Engineer: The target is the flagellar export chaperone FliS from Bacillaceae.

Target sequence: MDYQKVKGKYEEASVVTASNNEIIILMIQKALQNLEKAKIAIQICNLPEKNRLLNQVQQIVLELMTYVNMQTEEGKRVLALYDYINRRLIEANIEKSVLKVNEVEEYFMELLAAWKDVKKQHVKLKCSKE

Starting binder: SEILRLLELAEEAMREGSEEAAEEVERLIRAIREYIDENPGEVSSDFRVLFFFFRRRHRRRRRRQ

This is the structural model for those sequences.
């Protein structure tokens, strides 16, 4: 069997999947950076900066929703999860609450880990199908 | 889908919070993990995210107790 021929075929599929998965991971990492900065902004009473940073996180959540398959039950459940996180984020912003920002940060950490696990399984599936 | 119903049962059991419910959550997590391992191409990325997110929340709750 021609190893290079088989490898090329599966690499194309992996690149498409990895591209979307990696974009999602980068978006979540950016949200986490902004959440950390927002906690500092709250602590020093820089309210315009807090609002700017938390609004950027809200935009990231809206962008994450665009990767969801809304036609399936699973996709609808992911949208509900993102909507819940966004509602908690809005509450954290209004309340100027470091505690609530920490809670939202935990949700994003869990999402990051989940998408990294999805990425790992795609690599395993690719290797096992040869 | 069958696997989504298993996750829904696990979510309900976690909300109940009893010792028996916690054991049921662990059994359901194992069943879901086994299904994914045996049927990797049939499980969507959206389901995987829901499951992995749920599993991490469950383990976080147990750690805090």
């Amino acid at each position: 069997m021609d190893y290079q021929k088989v490898k090329g075929k599966y690499e194309e599929a992996s690149v498409v999947t990895a591209s979307n998965n990696e974009i999602i991971i980068l978006m979540i990492q950016k949200a986490l950076q902004n959440l950390e900065k927002a906690k500092i902004a709250i602590q020093i009473c820089n309210l315009p900066e807090k609002n700017r940073l938390l609004n950027q996180v809200q935009q990231i959540v809206l962008e994450l929703m665009t990767y969801v398959n809304m036609q399936t039950e699973e996709g609808k459940r992911v949208l509900a999860l993102y909507d819940y996180i966004n509602r908690r984020l809005i509450e954290a912003n209004i309340e100027k609450s470091v505690l609530k920002v920490n809670e939202v940060e935990e949700y994003f950490m869990e999402l990051l880990a989940a998408w990294k696990d999805v990425k790992k399984q795609h690599v395993k599936l690719k290797c096992s199908k040869e | 889908s069958e696997i989504l119903r298993l996750l829904e049962l696990a979510e309900e059991a976690m909300r109940e919070g009893s010792e028996e419910a916690a054991e049921e959550v662990e059994r359901l997590i194992r069943a879901i993990r086994e299904y994914i391992d045996e049927n990797p191409g049939e499980v969507s990325s959206d389901f995987r995210v829901l499951f992995f997110f749920f599993r991490r929340r469950h383990r976080r709750r147990r750690r805090r107790q």

Analyst: The structures and binding effects here may be plausible, but all are computed, not measured.

Engineer: Take S45→T/F47→W/R57→Y in the binder's third helix. S45 rests on the target's W115, F47 on E74, and R57 grazes Y107 and E110. What happens?

Analyst: The modelled interface deteriorates sharply, leaving no reliable pose. Tryptophan may be too bulky, or losing arginine near acidic E110 may matter, but the swaps can't be separated.

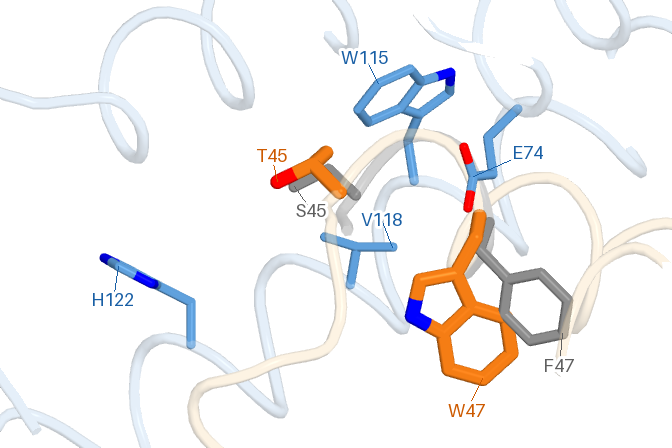
S45→T and F47→W near E74, W115, V118 and H122, with old side chains gray, new ones orange and target residues blue. In every panel, a dashed line is a polar contact in that particular model; the text follows the consensus of the predictions, so the two can differ.

Engineer: What about F47→Y/V49→Y/L50→D, on that helix? F47 meets the target's E74, V49 meets A114 and W115, and L50 lies against E74, R77 and V78.

Analyst: This mutant underperforms badly in silico and finds no dependable placement. Aspartate puts a charge where leucine covered greasy V78, and tyrosine may crowd valine's space.

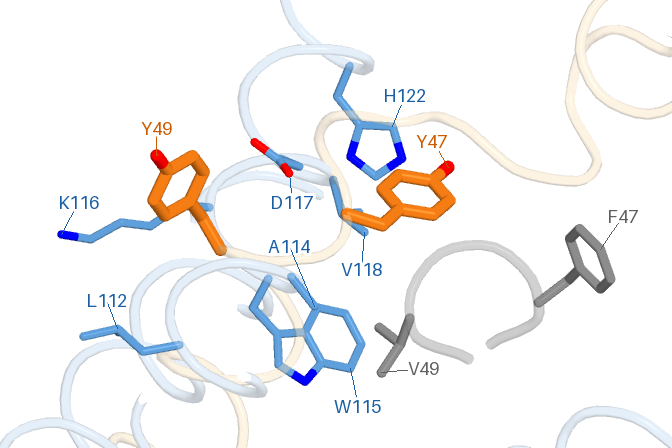
V49→Y and F47→Y overlaid on the parent's pose, with target A114, W115 and V118.

Engineer: And I36→S/F47→R/F53→D? I36, in helix two, brushes the target's Q121, F47 touches E74, and F53 sits among L81, Y107, E110 and L111.

Analyst: The modelled interface deteriorates severely, with no trustworthy pose. Replacing the F53 ring with an acid, between leucines and beside a glutamate, is a likely cost, though every swap here removes a hydrophobic side chain.

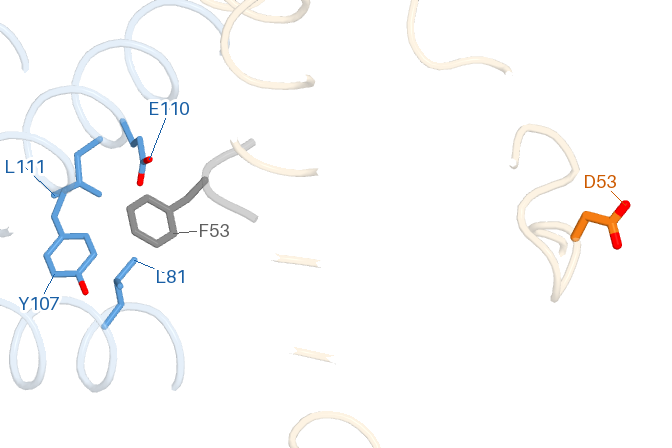
F53→D overlaid on the parent's pose, with target L81, Y107, E110 and L111.

Engineer: Consider S1→A/E11→L/R57→Y. The terminal S1 skims the target's E74, E11 in helix one forms a salt bridge with R77, and R57 lightly contacts Y107 and E110.

Analyst: It underperforms by a wide margin in silico, and its placement is uncertain. Leucine can't keep the salt bridge, but R57→Y also recurs from the first mutant, so either is suspect.

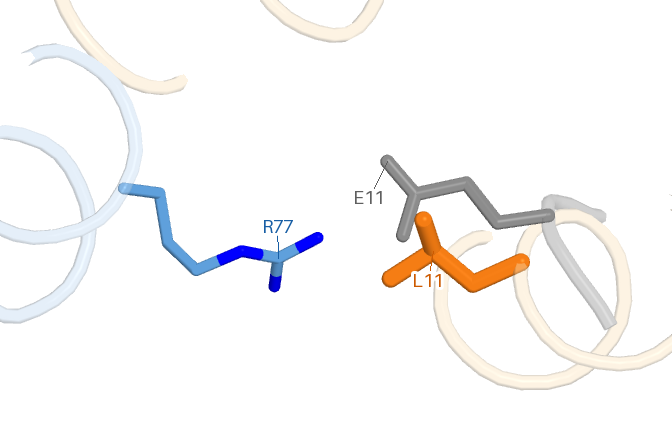
E11→L overlaid on the parent's pose, with target R77.

Engineer: How does I36→H/F52→K/R57→Y fare? F52, in helix three, covers the target's A114, D117, V118 and Q121, while I36 and R57 make only glancing contacts.

Analyst: The modelled interface deteriorates greatly. K52 touches the target's A113 and A114 and pairs with D117, but leaves V118 and Q121. H36 and Y57 make no lasting contact. A salt bridge may be poor compensation for the ring, although R57→Y again clouds the reading.

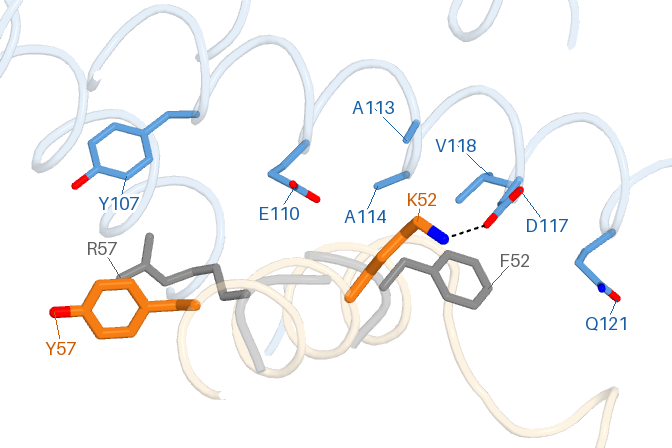
F52→K and R57→Y with target Y107, E110, A114, D117 and V118.

Engineer: What of E8→Q/L50→I/R56→Q? E8, in helix one, pairs with the target's R77. In helix three, L50 spans E74, R77 and V78, and R56 leans on E110 and A113.

Analyst: This one underperforms in silico. Q8 hardly reaches R77, I50 loses E74, Q56 disengages, and the binder's R48 drops its hydrogen bond to the target's Q121. Isoleucine branches nearer the backbone, so it may fit leucine's site less well.

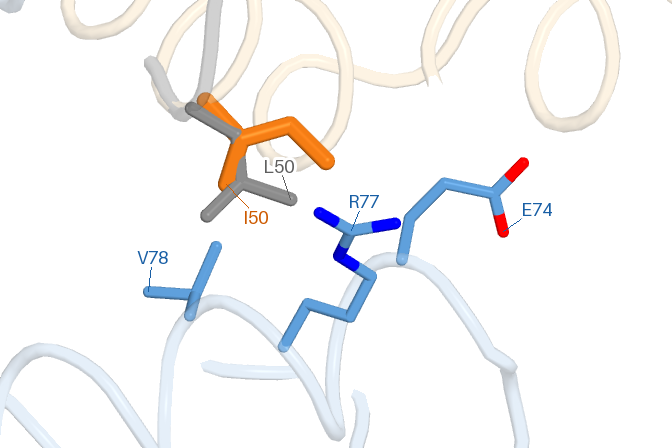
L50→I with target E74, R77 and V78.

Engineer: Take D46→H/F47→Y/F53→Q. D46, early in helix three, hydrogen-bonds to the target's N69 backbone and touches E74, G75 and V78. F47 adjoins E74, and F53 covers the L81 and L111 patch.

Analyst: The modelled interface deteriorates drastically, with no credible pose. Histidine may not reproduce the backbone bond, and glutamine seems too polar for that patch. The starting binder remains the parent sequence.

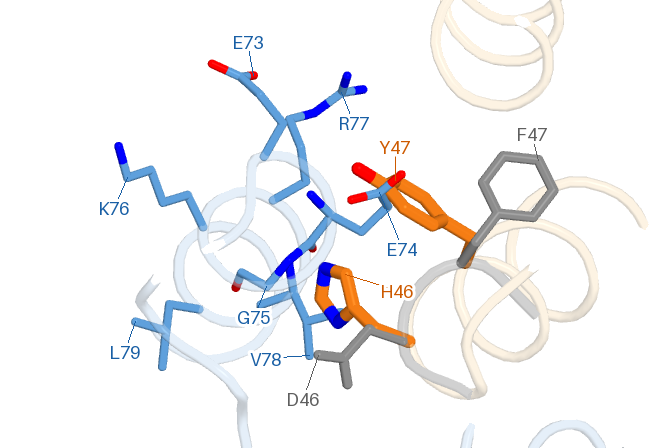
D46→H and F47→Y overlaid on the parent's pose, with target E74, G75 and V78.

Engineer: And E12→R/G41→E/S45→T? E12 in helix one and G41 in a loop have no regular target contact, while S45 touches the target's W115.

Analyst: The mutant outperforms in silico and becomes the parent sequence. T45 stays on W115, where its extra methyl may add packing. R12 and E41 show no persistent contact, so the contacts don't really explain the gain. Evidently S45→T, also in the first mutant, can be accommodated.

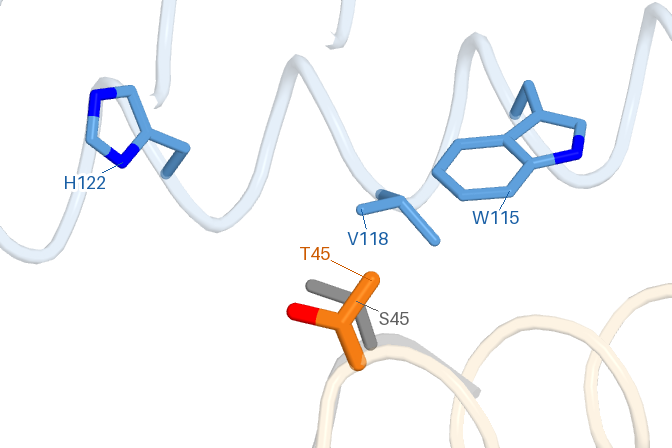
S45→T with target W115, V118 and H122.

Engineer: What about R5→S/R48→L? R5, in helix one, doesn't engage the target, and R48 in helix three hydrogen-bonds to its Q121.

Analyst: The modelled interface improves, and both swaps carry forward. L48 lies against Q121, while S5 stays uninvolved. The binder's F52 leaves Q121, but D37 gains a salt bridge to the target's K124, and E41 reaches L125 and K129. Removing positive charge may ease the approach to these lysines.

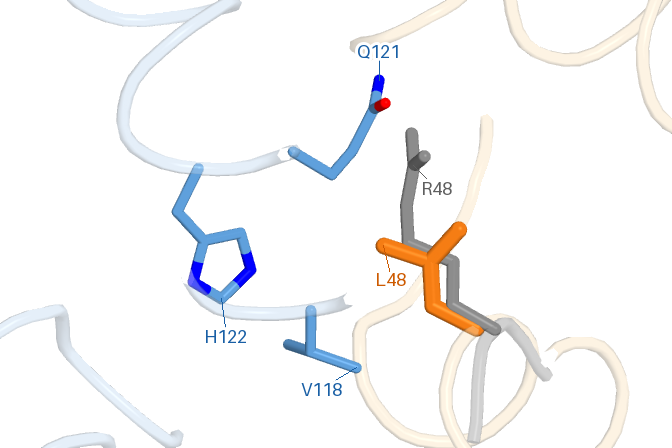
R48→L with target V118, Q121 and H122.

Engineer: Consider E11→L/E41→R/R60→N. E11 pairs with the target's R77, E41 touches L125 and pairs with K129, and R60, late in helix three, pairs with E110.

Analyst: The modelled interface holds level, so the parent sequence stays. L11 disengages, R41 keeps only L125, and N60 hydrogen-bonds to E110. New contacts may compensate, including the binder's S44 with the target's E74 and R57 with Y107. With E11→L tolerated here, R57→Y looks the likelier problem in their shared mutant.

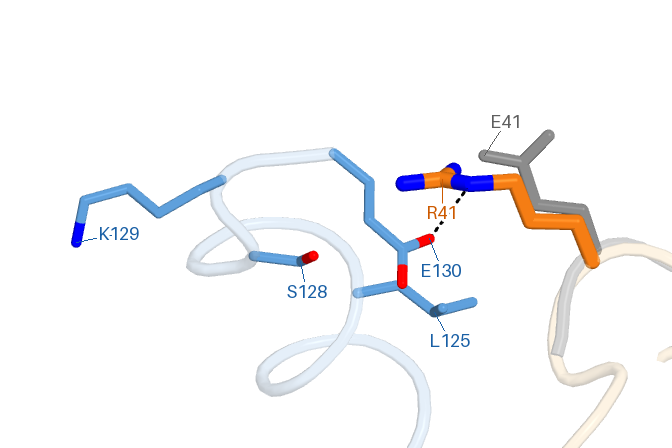
E41→R with target L125, S128, K129 and E130.

Engineer: How about D46→Y/F53→M/R60→K? D46 holds the target's N69 backbone, F53 covers L81, E110 and L111, and R60 pairs with E110.

Analyst: It underperforms in silico. Y46 bonds to the target's Y67 backbone instead and reaches W115, M53 keeps the same neighbours, and K60 switches to E106. The binder's T45 loses a hydrogen bond to the target's H122, R64 loses E106, and E41 leaves L125. The bulky tyrosine may shift the helix, or methionine may fill the patch less fully.

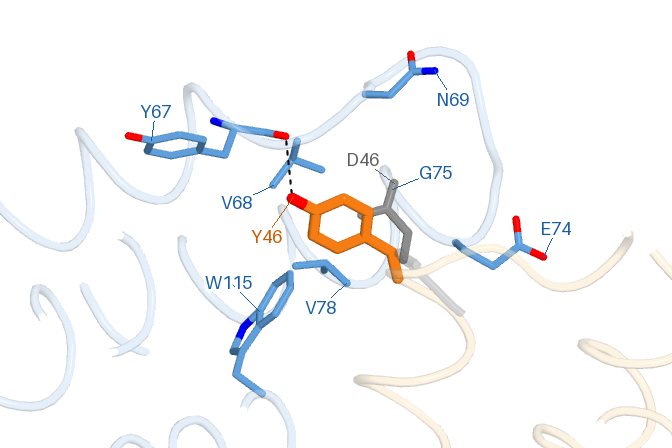
D46→Y with target Y67, N69, V78 and W115.

Engineer: And E8→R/E41→K/F47→L? E8 and E41 form salt bridges with the target's R77 and K129 respectively, and F47 rests on E74.

Analyst: The modelled interface deteriorates. R8 now sits near R77, positive against positive, and K41 loses contact. L47 still touches E74. Repulsion is a reasonable guess, though the smaller side chain at 47 may contribute.

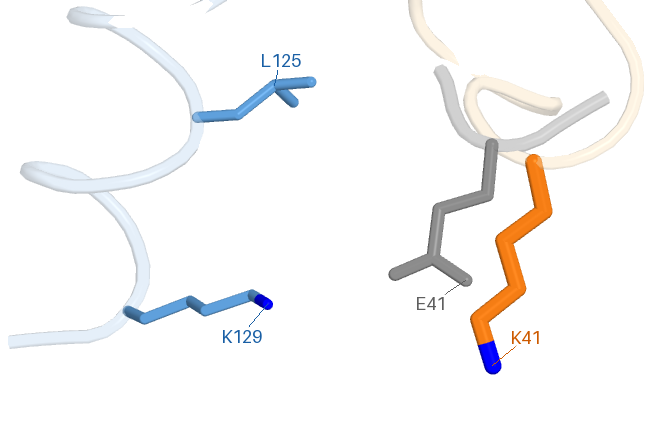
E41→K with target L125 and K129.

Engineer: Take E41→F/L48→A/R55→N. E41 meets the target's L125 and K129. In helix three, L48 meets Q121 and R55 pairs with D117.

Analyst: In silico, this mutant underperforms. F41 and N55 find no stable partner, and A48 merely brushes the target's V118. Alanine is probably too short to replace leucine, and asparagine lacks arginine's reach and charge.

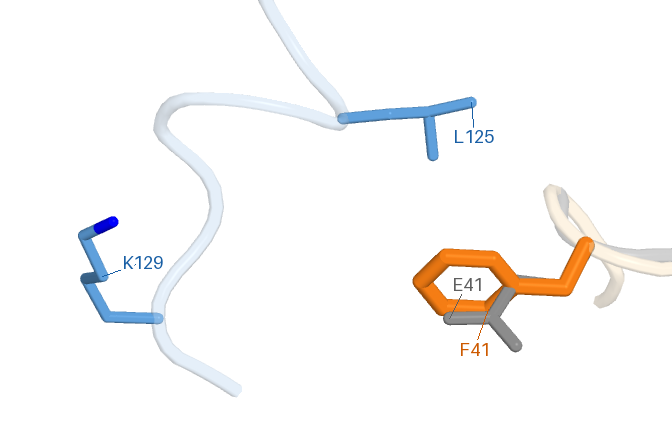
E41→F with target L125 and K129.

Engineer: What of E8→D/I36→K/R64→E? E8 pairs with the target's R77, I36 skims Q121, and R64, near the binder's end, pairs with E106.

Analyst: The modelled interface deteriorates steeply, and no pose is convincing. E64 could repel E106, aspartate may be too short for R77, and lysine at 36 might disturb the binder's own packing.

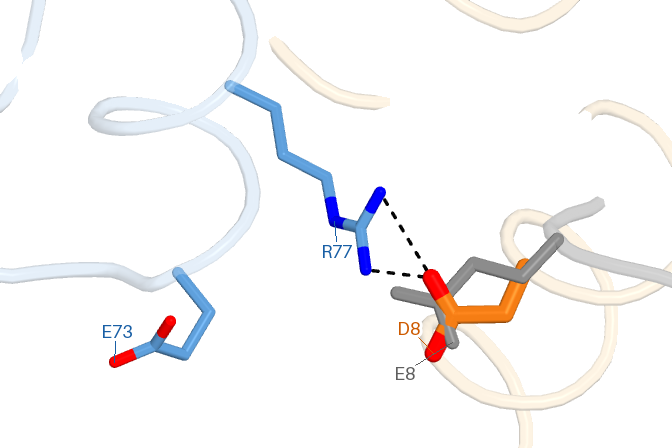
E8→D with target E73 and R77.

Engineer: Consider R33→L/R56→L/R64→Y. R33, in helix two, hydrogen-bonds to the target's Q121 but lies near positive K124. R56 touches E110 and A113 and pairs with D117, and R64 pairs with E106.

Analyst: It performs about equally in silico, so the swaps aren't kept. L33 and Y64 disengage, L56 retains A113, and the binder's R60 settles against E110. Relief of repulsion near K124 may offset the lost bonds.

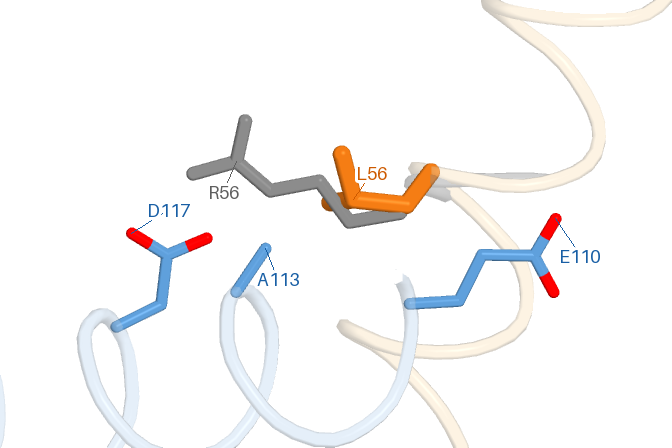
R56→L with target E110, A113 and D117.

Engineer: And E8→M/E42→R/R56→A? E8 pairs with the target's R77, E42 in the loop has no consistent contact, and R56 meets E110, A113 and D117.

Analyst: The modelled interface improves, giving a new parent sequence. M8 lies against R77, and the binder's L4 joins it there. A56 touches E110, R42 stays free, and E41 stops packing against L125 and K129. Methionine may suit the hydrocarbon stem of R77, and alanine favors a helix, but no swap is isolated.

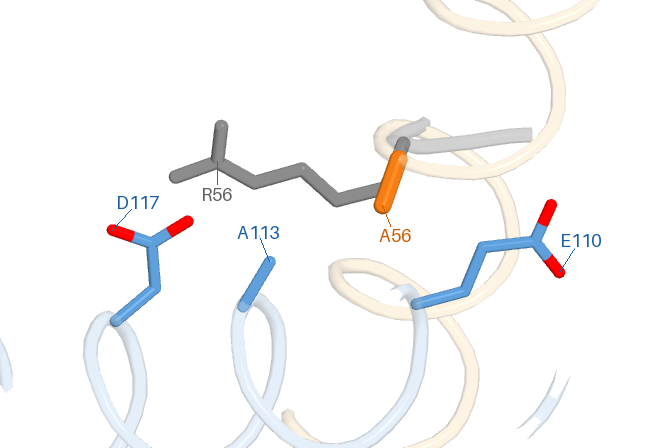
R56→A with target E110, A113 and D117.

Engineer: Which design comes out best overall?

Analyst: That one, carrying R5→S/E8→M/E12→R/G41→E/E42→R/S45→T/R48→L/R56→A. It far outperforms the start in silico, with a confidently predicted interface.

Final binder: SEILSLLMLAERAMREGSEEAAEEVERLIRAIREYIDENPERVSTDFLVLFFFFRARHRRRRRRQ

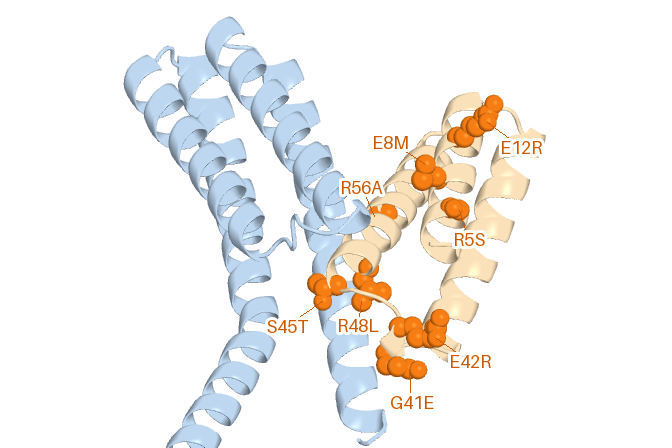
The final complex, with the target pale blue, the binder pale orange and side chains that differ from the start as orange spheres.

Engineer: So what does this target want from a binder?

Analyst: The predictions favor a hydrophobic face on the binder's third helix. V49 meets the target's W115, L50 covers V78, F52 covers A114 and V118, and F53 sits on L81, Y107 and L111. Phenylalanine at 47 by E74 and leucine at 48 by Q121 extend that face. At its edge, the binder's T45 and D46 offer compact hydrogen-bonding groups to the target's H122 and N69 backbone.

Around this core, the models favor complementary charges: binder arginines at 55, 57, 60 and 64 facing the target's D117, E110 and E106, and D37 facing K124. Not every salt bridge seems necessary, since methionine at 8 and alanine at 56 appear in the best design, and 11, 60 and 64 tolerate some neutral replacements.

The predictions argue against charged or polar replacements at binder positions 50, 52 and 53, bulky rings at 46 and 49, tyrosine at 57, and like charges facing the target's R77 or E106. Every mutant replacing I36 or F47 also underperforms. Because the swaps come in groups, each of these preferences remains an inference.